The binder, a nanobody, covers a surface of a Bacillus DUF370 domain-containing protein where a helical stretch lies beside an exposed strand edge. The surface mixes aromatic and aliphatic side chains with acidic ones.

Target sequence: MFIHLGENVVVPIREIVAILDGQLFYSSTIVQEFIDGQSKTKEIIEISTTMKTIIVTLNQIYFSPLASVTLKRRSTQLFETGQINLENEQ

Starting binder sequence: EVQLVESGGGVVQPGGSLRLSCAASGFTISDSWSYWYRQAAGIERELIAYIPSSGITFYVDSVKGRFTISRDNSENTMYLQMNSLRAEDTGLYYCARRRRERTPSGVYRISGRHWGQGTLVTVSS

Predicted structure:
Amino acid sequence: MFIHLGENVVVPIREIVAILDGQLFYSSTIVQEFIDGQSKTKEIIEISTTMKTIIVTLNQIYFSPLASVTLKRRSTQLFETGQINLENEQ
Amino acid sequence: EVQLVESGGGVVQPGGSLRLSCAASGFTISDSWSYWYRQAAGIERELIAYIPSSGITFYVDSVKGRFTISRDNSENTMYLQMNSLRAEDTGLYYCARRRRERTPSGVYRISGRHWGQGTLVTVSS
Repeated sequence: MFIHLGENVVVPIREIVAILDGQLFYSSTIVQEFIDGQSKTKEIIEISTTMKTIIVTLNQIYFSPLASVTLKRRSTQLFETGQINLENEQ
Repeated sequence: EVQLVESGGGVVQPGGSLRLSCAASGFTISDSWSYWYRQAAGIERELIAYIPSSGITFYVDSVKGRFTISRDNSENTMYLQMNSLRAEDTGLYYCARRRRERTPSGVYRISGRHWGQGTLVTVSS
């Protein structure tokens, strides 16, 4: 199962490690340190410069223009039929 | 060849100011994310500040309000203005960048990480 992140970018939902509110990127040192640490081994896919949500997967980090509540709701709806571990970093 | 060269480090008294410069060559600084890190003796390099694609600057809490990251695209140089310096700001300061490239699908990829050699800042009386 795949989730759409905007601009025809899709990811397998089973690869999602965390879905974070984009505002935390600018306001939270803990989130910044986490993303900086993840980015040592992962590329960032910038779907839009207007970032509303950060999606961390096993292989890449995505900056999505879609709202975090929308993506969390979509992942929950898809996840109810699958066996995917979702981590919400707050 | 991608190269980043820091300058402007030195010895300064507590409460003082320094302006660090990072001259870039081999790439256009506006085509990248711009970073400053620092490393005190015996600890890992820590993120201080950066400029992502949005242009909204980020600072860790320990420097917020005292440090300002900026860049001058015409000089291909990034800067760190450090004010109200404290003893705990002592360390080796590194600039870094990540390349921002457009992919065939039209989104951008932020990749790689290139480091300068570092410039030493000592805050002591």

All structures and outcomes here are computed by a prediction model, and none is measured. Numbering is sequential along each chain and follows no antibody scheme.

At the start, the binder's CDR3 pairs backbone to backbone with the target strand at I44 and E46. Binder W33 in CDR1 rests against target F25, I44 and F63, CDR2 covers target F25, Y26 and Q32, and framework residues meet target T29 and D36. Each mutant is made from and compared with the reference, the best design so far.

## Mutant 1

Per the model, I56L, Y108H and I110Y together probably impair recognition of the target severely. In the reference, binder I56 contacts target Y26, while binder Y108 and I110 form backbone hydrogen bonds with target E46 and I44. The mutant cannot be placed reliably, and the loss cannot be assigned to any one replacement.

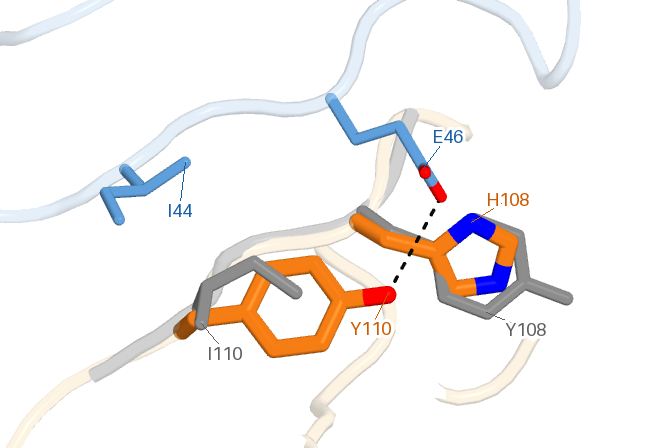
I110Y and Y108H near target I44 and E46, with old side chains gray, new ones orange and target residues blue. Only one of the repeated predictions is pictured each time, with dashes for its possible hydrogen bonds; the text counts only contacts that most of the models share.

## Mutant 2

Applied to this binder, Y50W, S54Q and V107I are predicted to be detrimental to binding. Binder W50 reaches target F25 and Y26 but lacks tyrosine's hydrogen bond to Q32. Binder Q54 loses the hydrogen bond to target Y26, and I107 only grazes target I45 and I47, where valine sat snugly. The larger side chains may fit less closely. The starting design remains the reference.

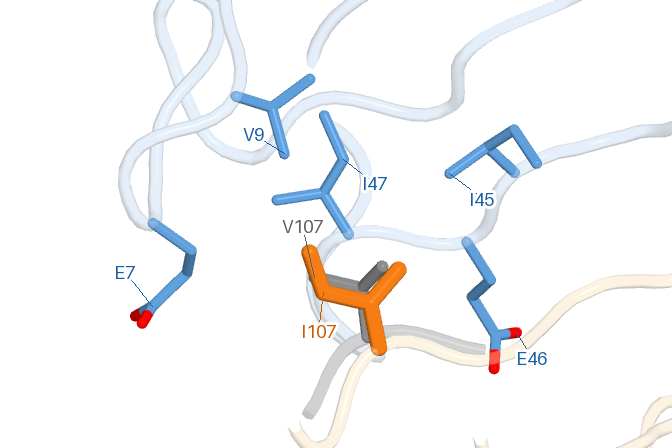
V107I with target E7, V9, I45, E46 and I47.

## Mutant 3

S53N, R98A and R109I — predicted call: better. Binder position 53 gives up its hydrogen bond to target E46, and position 98 its bonds to the backbone of target S39 and K42. Binder I109 still lies against target E43 and I45, without arginine's salt bridge to E43.

Elsewhere, further hydrogen bonds disappear, but binder Y37, L47 and F58 gain contact with target K40, E33 and F25, respectively. Closer packing along the helical stretch may outweigh the polar losses, though no single replacement can be credited. All three carry forward in the new reference.

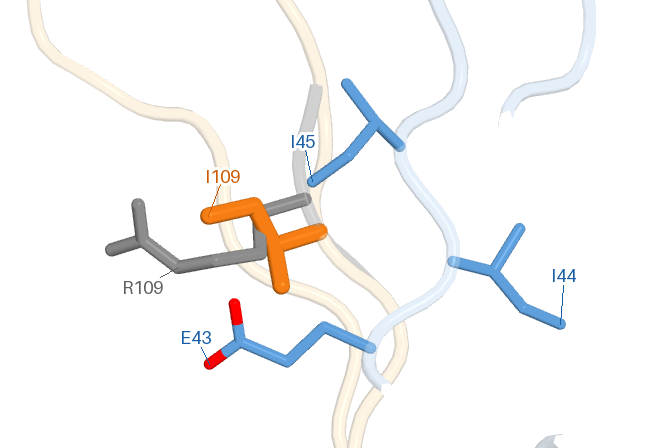
R109I beside target E43, I44 and I45.

## Mutant 4

The predicted effect of Y35R on target engagement is a large reduction. Binder Y35, in CDR1, only brushes target D36 and S39, yet the arginine mutant has no dependable binding position. Such light contacts do not explain the loss.

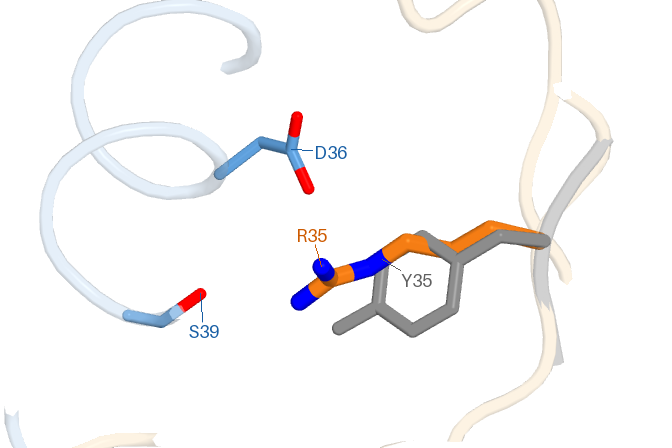
Y35R overlaid on the reference pose, near target D36 and S39.

## Mutant 5

Entry for R113A: relative to the reference, modelled binding deteriorates sharply. Binder R113, in CDR3, forms a salt bridge with target D36, hydrogen-bonds to S39 and the D36 backbone, and lies along K40. Alanine has neither the reach nor the charge for this, which likely explains why the complex becomes uncertain.

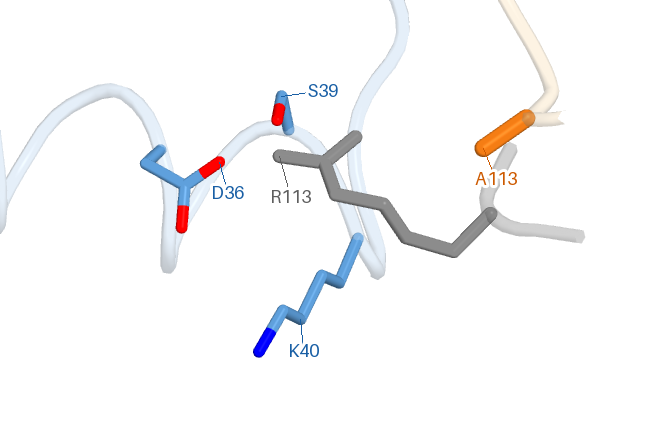
R113A with target D36, S39 and K40.

## Mutant 6

Per the model, W33I, Y35H and Y108V probably weaken recognition greatly, and no clear arrangement emerges. Binder W33 spans the hydrophobic patch of target F25, I44 and F63, which the smaller isoleucine may not cover. Binder Y108 also leans on target E46, so several causes are possible.

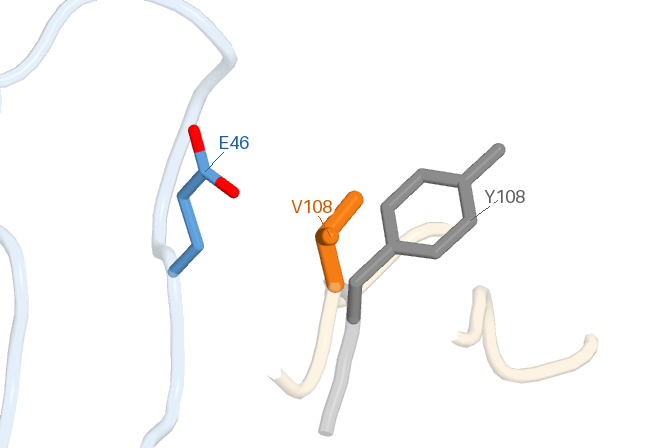
Y108V next to target E46.

## Mutant 7

Applied alone, I56L is predicted to be strongly detrimental to binding. This CDR2 residue still contacts target Y26, but binder Y37, L47 and D61 lose their packing against target D36, E33 and T29, respectively. Moving the side chain's branch point may shift how the whole binder sits.

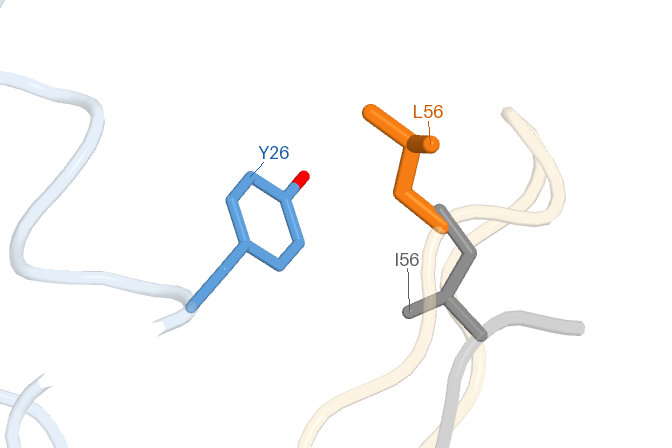
I56L next to target Y26.

## Mutant 8

I56Y, I109Q and R113L — predicted call: much worse. The binder is not placed with confidence. Tyrosine adds bulk by target Y26, glutamine puts a polar group by target I45, and leucine cannot form the salt bridge to target D36. Given R113A, that last loss could be sufficient.

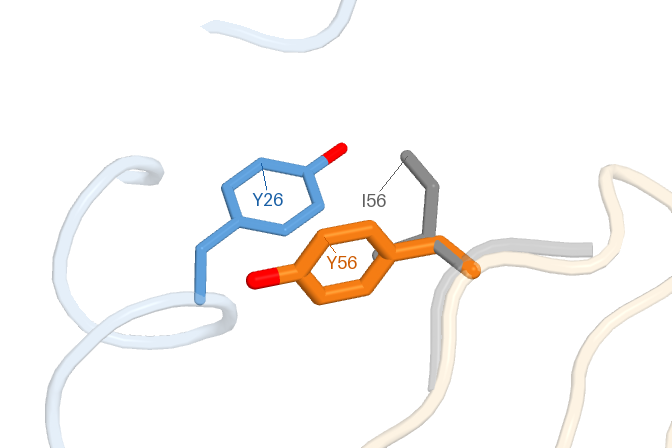
I56Y overlaid on the reference pose, beside target Y26.

## Mutant 9

With F58Y, V107L and R113V, computed target engagement falls far below the reference, and the binding geometry is unresolved. In the reference, binder F58 contacts target F25, Y26 and Q32, and binder V107 contacts target I45 and I47. Their conservative replacements cannot be judged separately from the loss of R113.

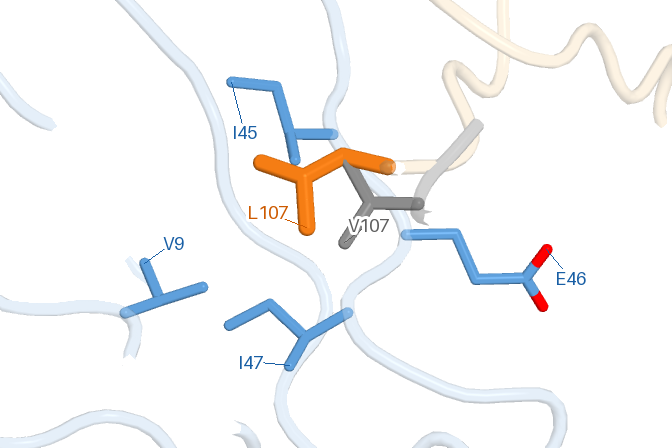
V107L among target V9, I45, E46 and I47.

## Mutant 10

Entry for Y35E, Y50E and R113G: predicted binding deteriorates greatly, with no trustworthy complex. The binder loses the Y50 ring that meets target F25 and Q32, and also its positive partner for target D36. Added negative charge plausibly suits this acidic surface poorly.

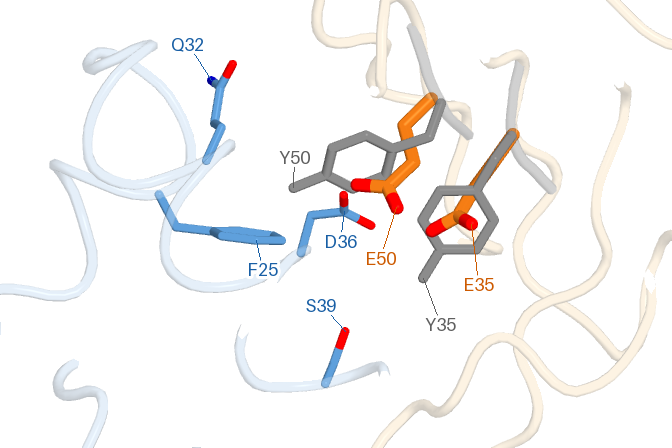
Y50E and Y35E overlaid on the reference pose, with target F25, Q32, D36 and S39.

## Mutant 11

Per the model, Y35H, R100K and R113S probably impair recognition severely. Binder R100, in CDR3, normally forms a salt bridge with target E46. Lysine preserves that charge, whereas serine at 113 removes the charge facing target D36. The mutant's placement is too uncertain to show whether lysine can substitute.

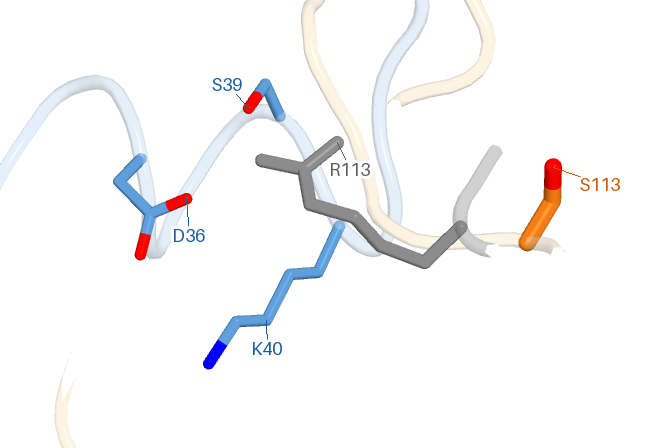
R113S overlaid on the reference pose, with target D36, S39 and K40.

## Mutant 12

Applied to this binder, Y35K, Y50T and R100Y are predicted to be highly detrimental. No reliable complex appears, although binder R113 is retained. Tyrosine cannot keep the salt bridge to target E46, and threonine offers target F25 less surface. Any of the three replacements may contribute.

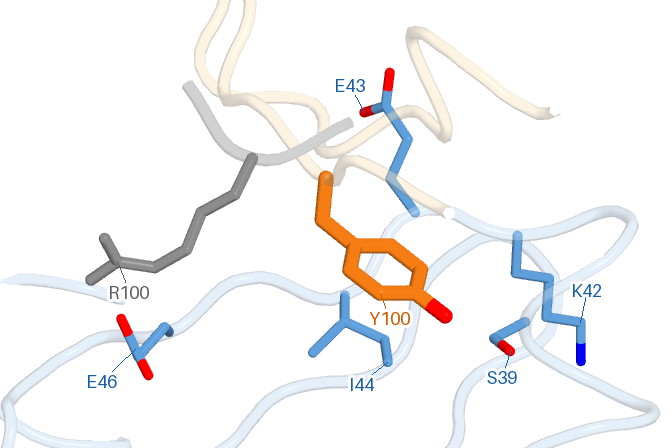
R100Y overlaid on the reference pose, near target S39, K42, E43, I44 and E46.

## Mutant 13

I110R — predicted call: much worse. Binder I110 meets target I44 through both its backbone and its side chain. With arginine, the model finds no settled position for the binder. A long, charged side chain at this hydrophobic spot may disrupt the strand pairing.

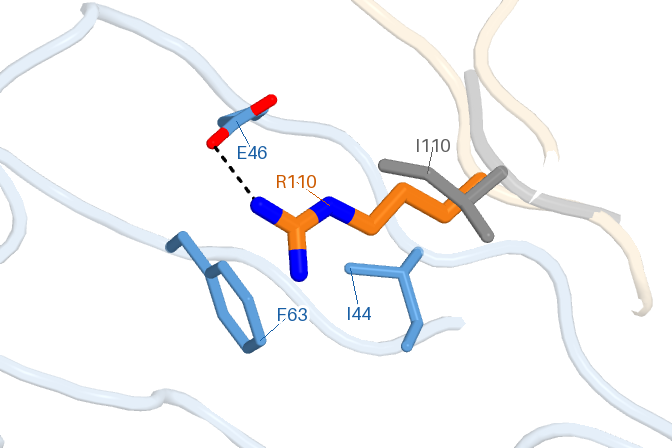
I110R with target I44, E46 and F63.

## Mutant 14

The expected effect of Y35S, R100H and I110V on engagement is a steep drop, leaving the complex ill defined. Histidine, shorter and mostly neutral, is an unlikely salt-bridge partner for target E46, and valine offers target I44 less bulk. Neither effect is separable from losing the ring of binder Y35.

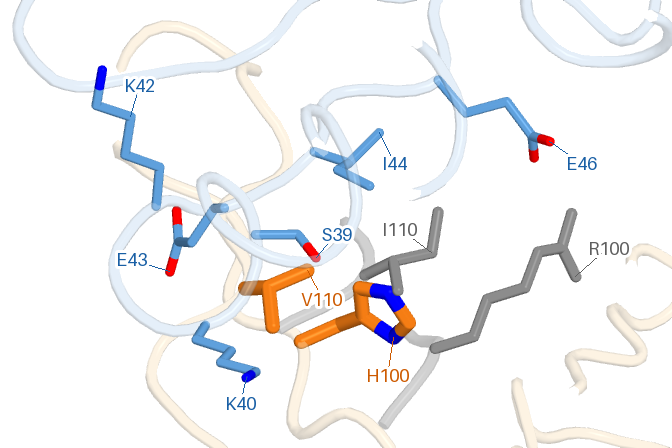
I110V and R100H overlaid on the reference pose, with target residues including I44 and E46.

## Mutant 15

Entry for F58W: modelled binding deteriorates sharply. In CDR2, binder W58 contacts target T29 and Q32 but leaves F25 and Y26. Binder Y50 regains a hydrogen bond to target Q32, while the framework loses packing against target E33 and T29. The larger ring seems to fit poorly beside the target's aromatic pair.

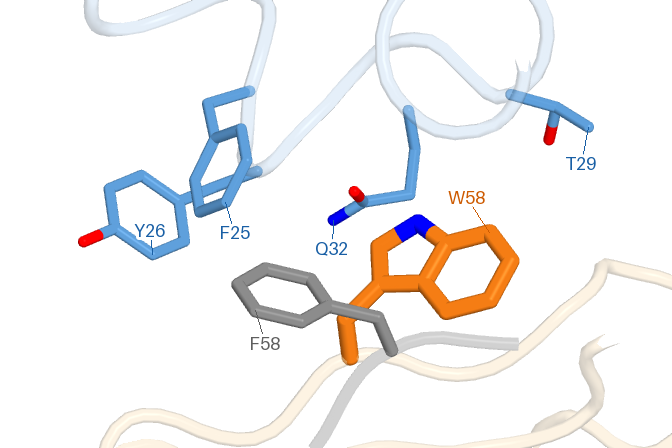
F58W with target F25, Y26, T29 and Q32.

## Mutant 16

Per the model, V107H probably enhances recognition of the target. Valine at this CDR3 position contacts target I45 and I47. Histidine keeps I47, exchanges I45 for V9 and hydrogen-bonds to the backbone of target E7. Binder R113 also gains a bond to the target S39 backbone. A ring that can both pack and hydrogen-bond appears to suit this spot. V107H joins the reference.

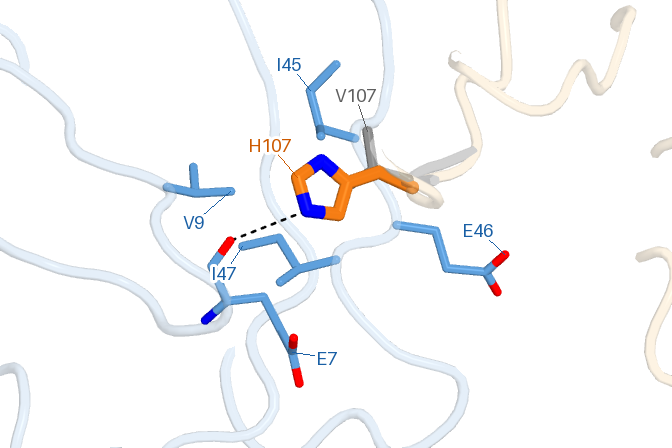
V107H among target E7, V9, I45, E46 and I47.

## Mutant 17

Applied to the new reference, Y50R, F58H and I110L are predicted to be very detrimental, and the binder's position becomes uncertain. Binder Y50 and F58 both cover target F25, which more polar side chains may suit poorly. Leucine also changes the shape presented to target I44 and E46.

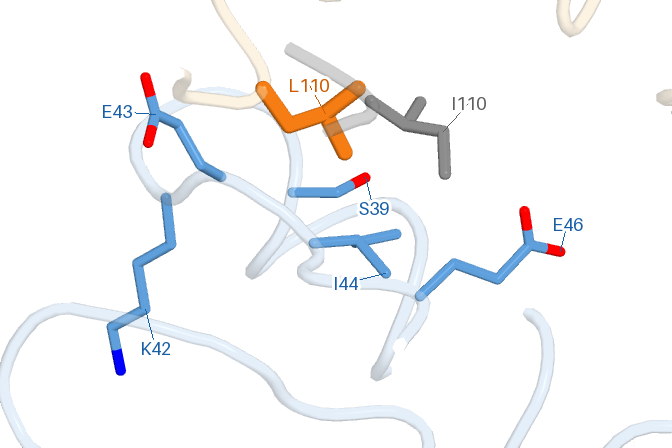
I110L overlaid on the reference pose, near target S39, K42, E43, I44 and E46.

## Mutant 18

Y35A, I56G and F58L — predicted call: much worse. All three side chains shrink, and no convincing complex results. Binder positions 56 and 58 would offer less cover to target F25 and Y26, a plausible cause that this mutant does not isolate.

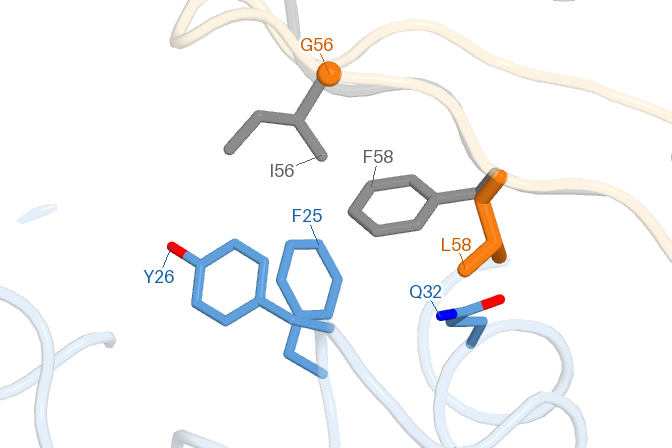
F58L and I56G overlaid on the reference pose, with target F25, Y26 and Q32.

## Resulting design

Mutant 16 is the best design overall. It carries S53N, R98A, V107H and R109I, has a confidently modelled interface, and is predicted to bind better than the start.

Final sequence: EVQLVESGGGVVQPGGSLRLSCAASGFTISDSWSYWYRQAAGIERELIAYIPNSGITFYVDSVKGRFTISRDNSENTMYLQMNSLRAEDTGLYYCARARRERTPSGHYIISGRHWGQGTLVTVSS

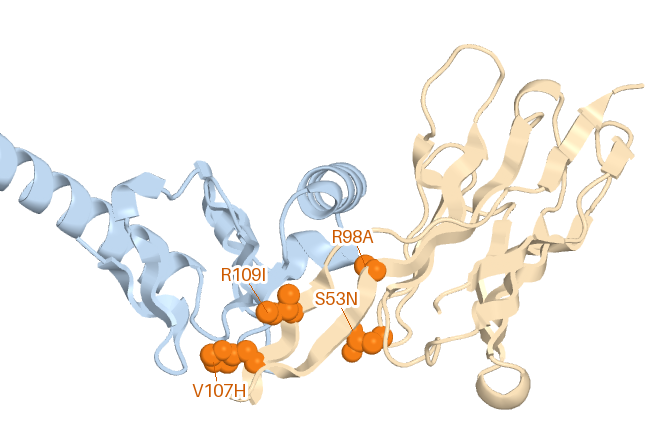
The whole final complex, with the target pale blue, the binder pale orange and side chains that differ from the start as orange spheres.

## What the target wants

Along the target strand, the predictions favor CDR3 backbone pairing through binder Y108 and I110, with isoleucine against target I44. They favor histidine at binder 107, reaching target V9, I47 and the E7 backbone, and arginine at binder 113, facing target D36 and S39. Binder R100 supplies a salt bridge to target E46, though it is only changed in combinations.

Over target F25 and Y26, the predictions favor hydrophobic side chains of a particular shape: isoleucine over leucine at binder 56, and phenylalanine over tryptophan at 58. Aromatic W33 and Y50 complete the binder's cover, with less direct evidence.

They disfavor arginine at binder 35 or 110 and every tested mutant lacking R113. By contrast, the polar contacts of binder S53, R98 and R109 can be given up together, in a design that packs more closely elsewhere.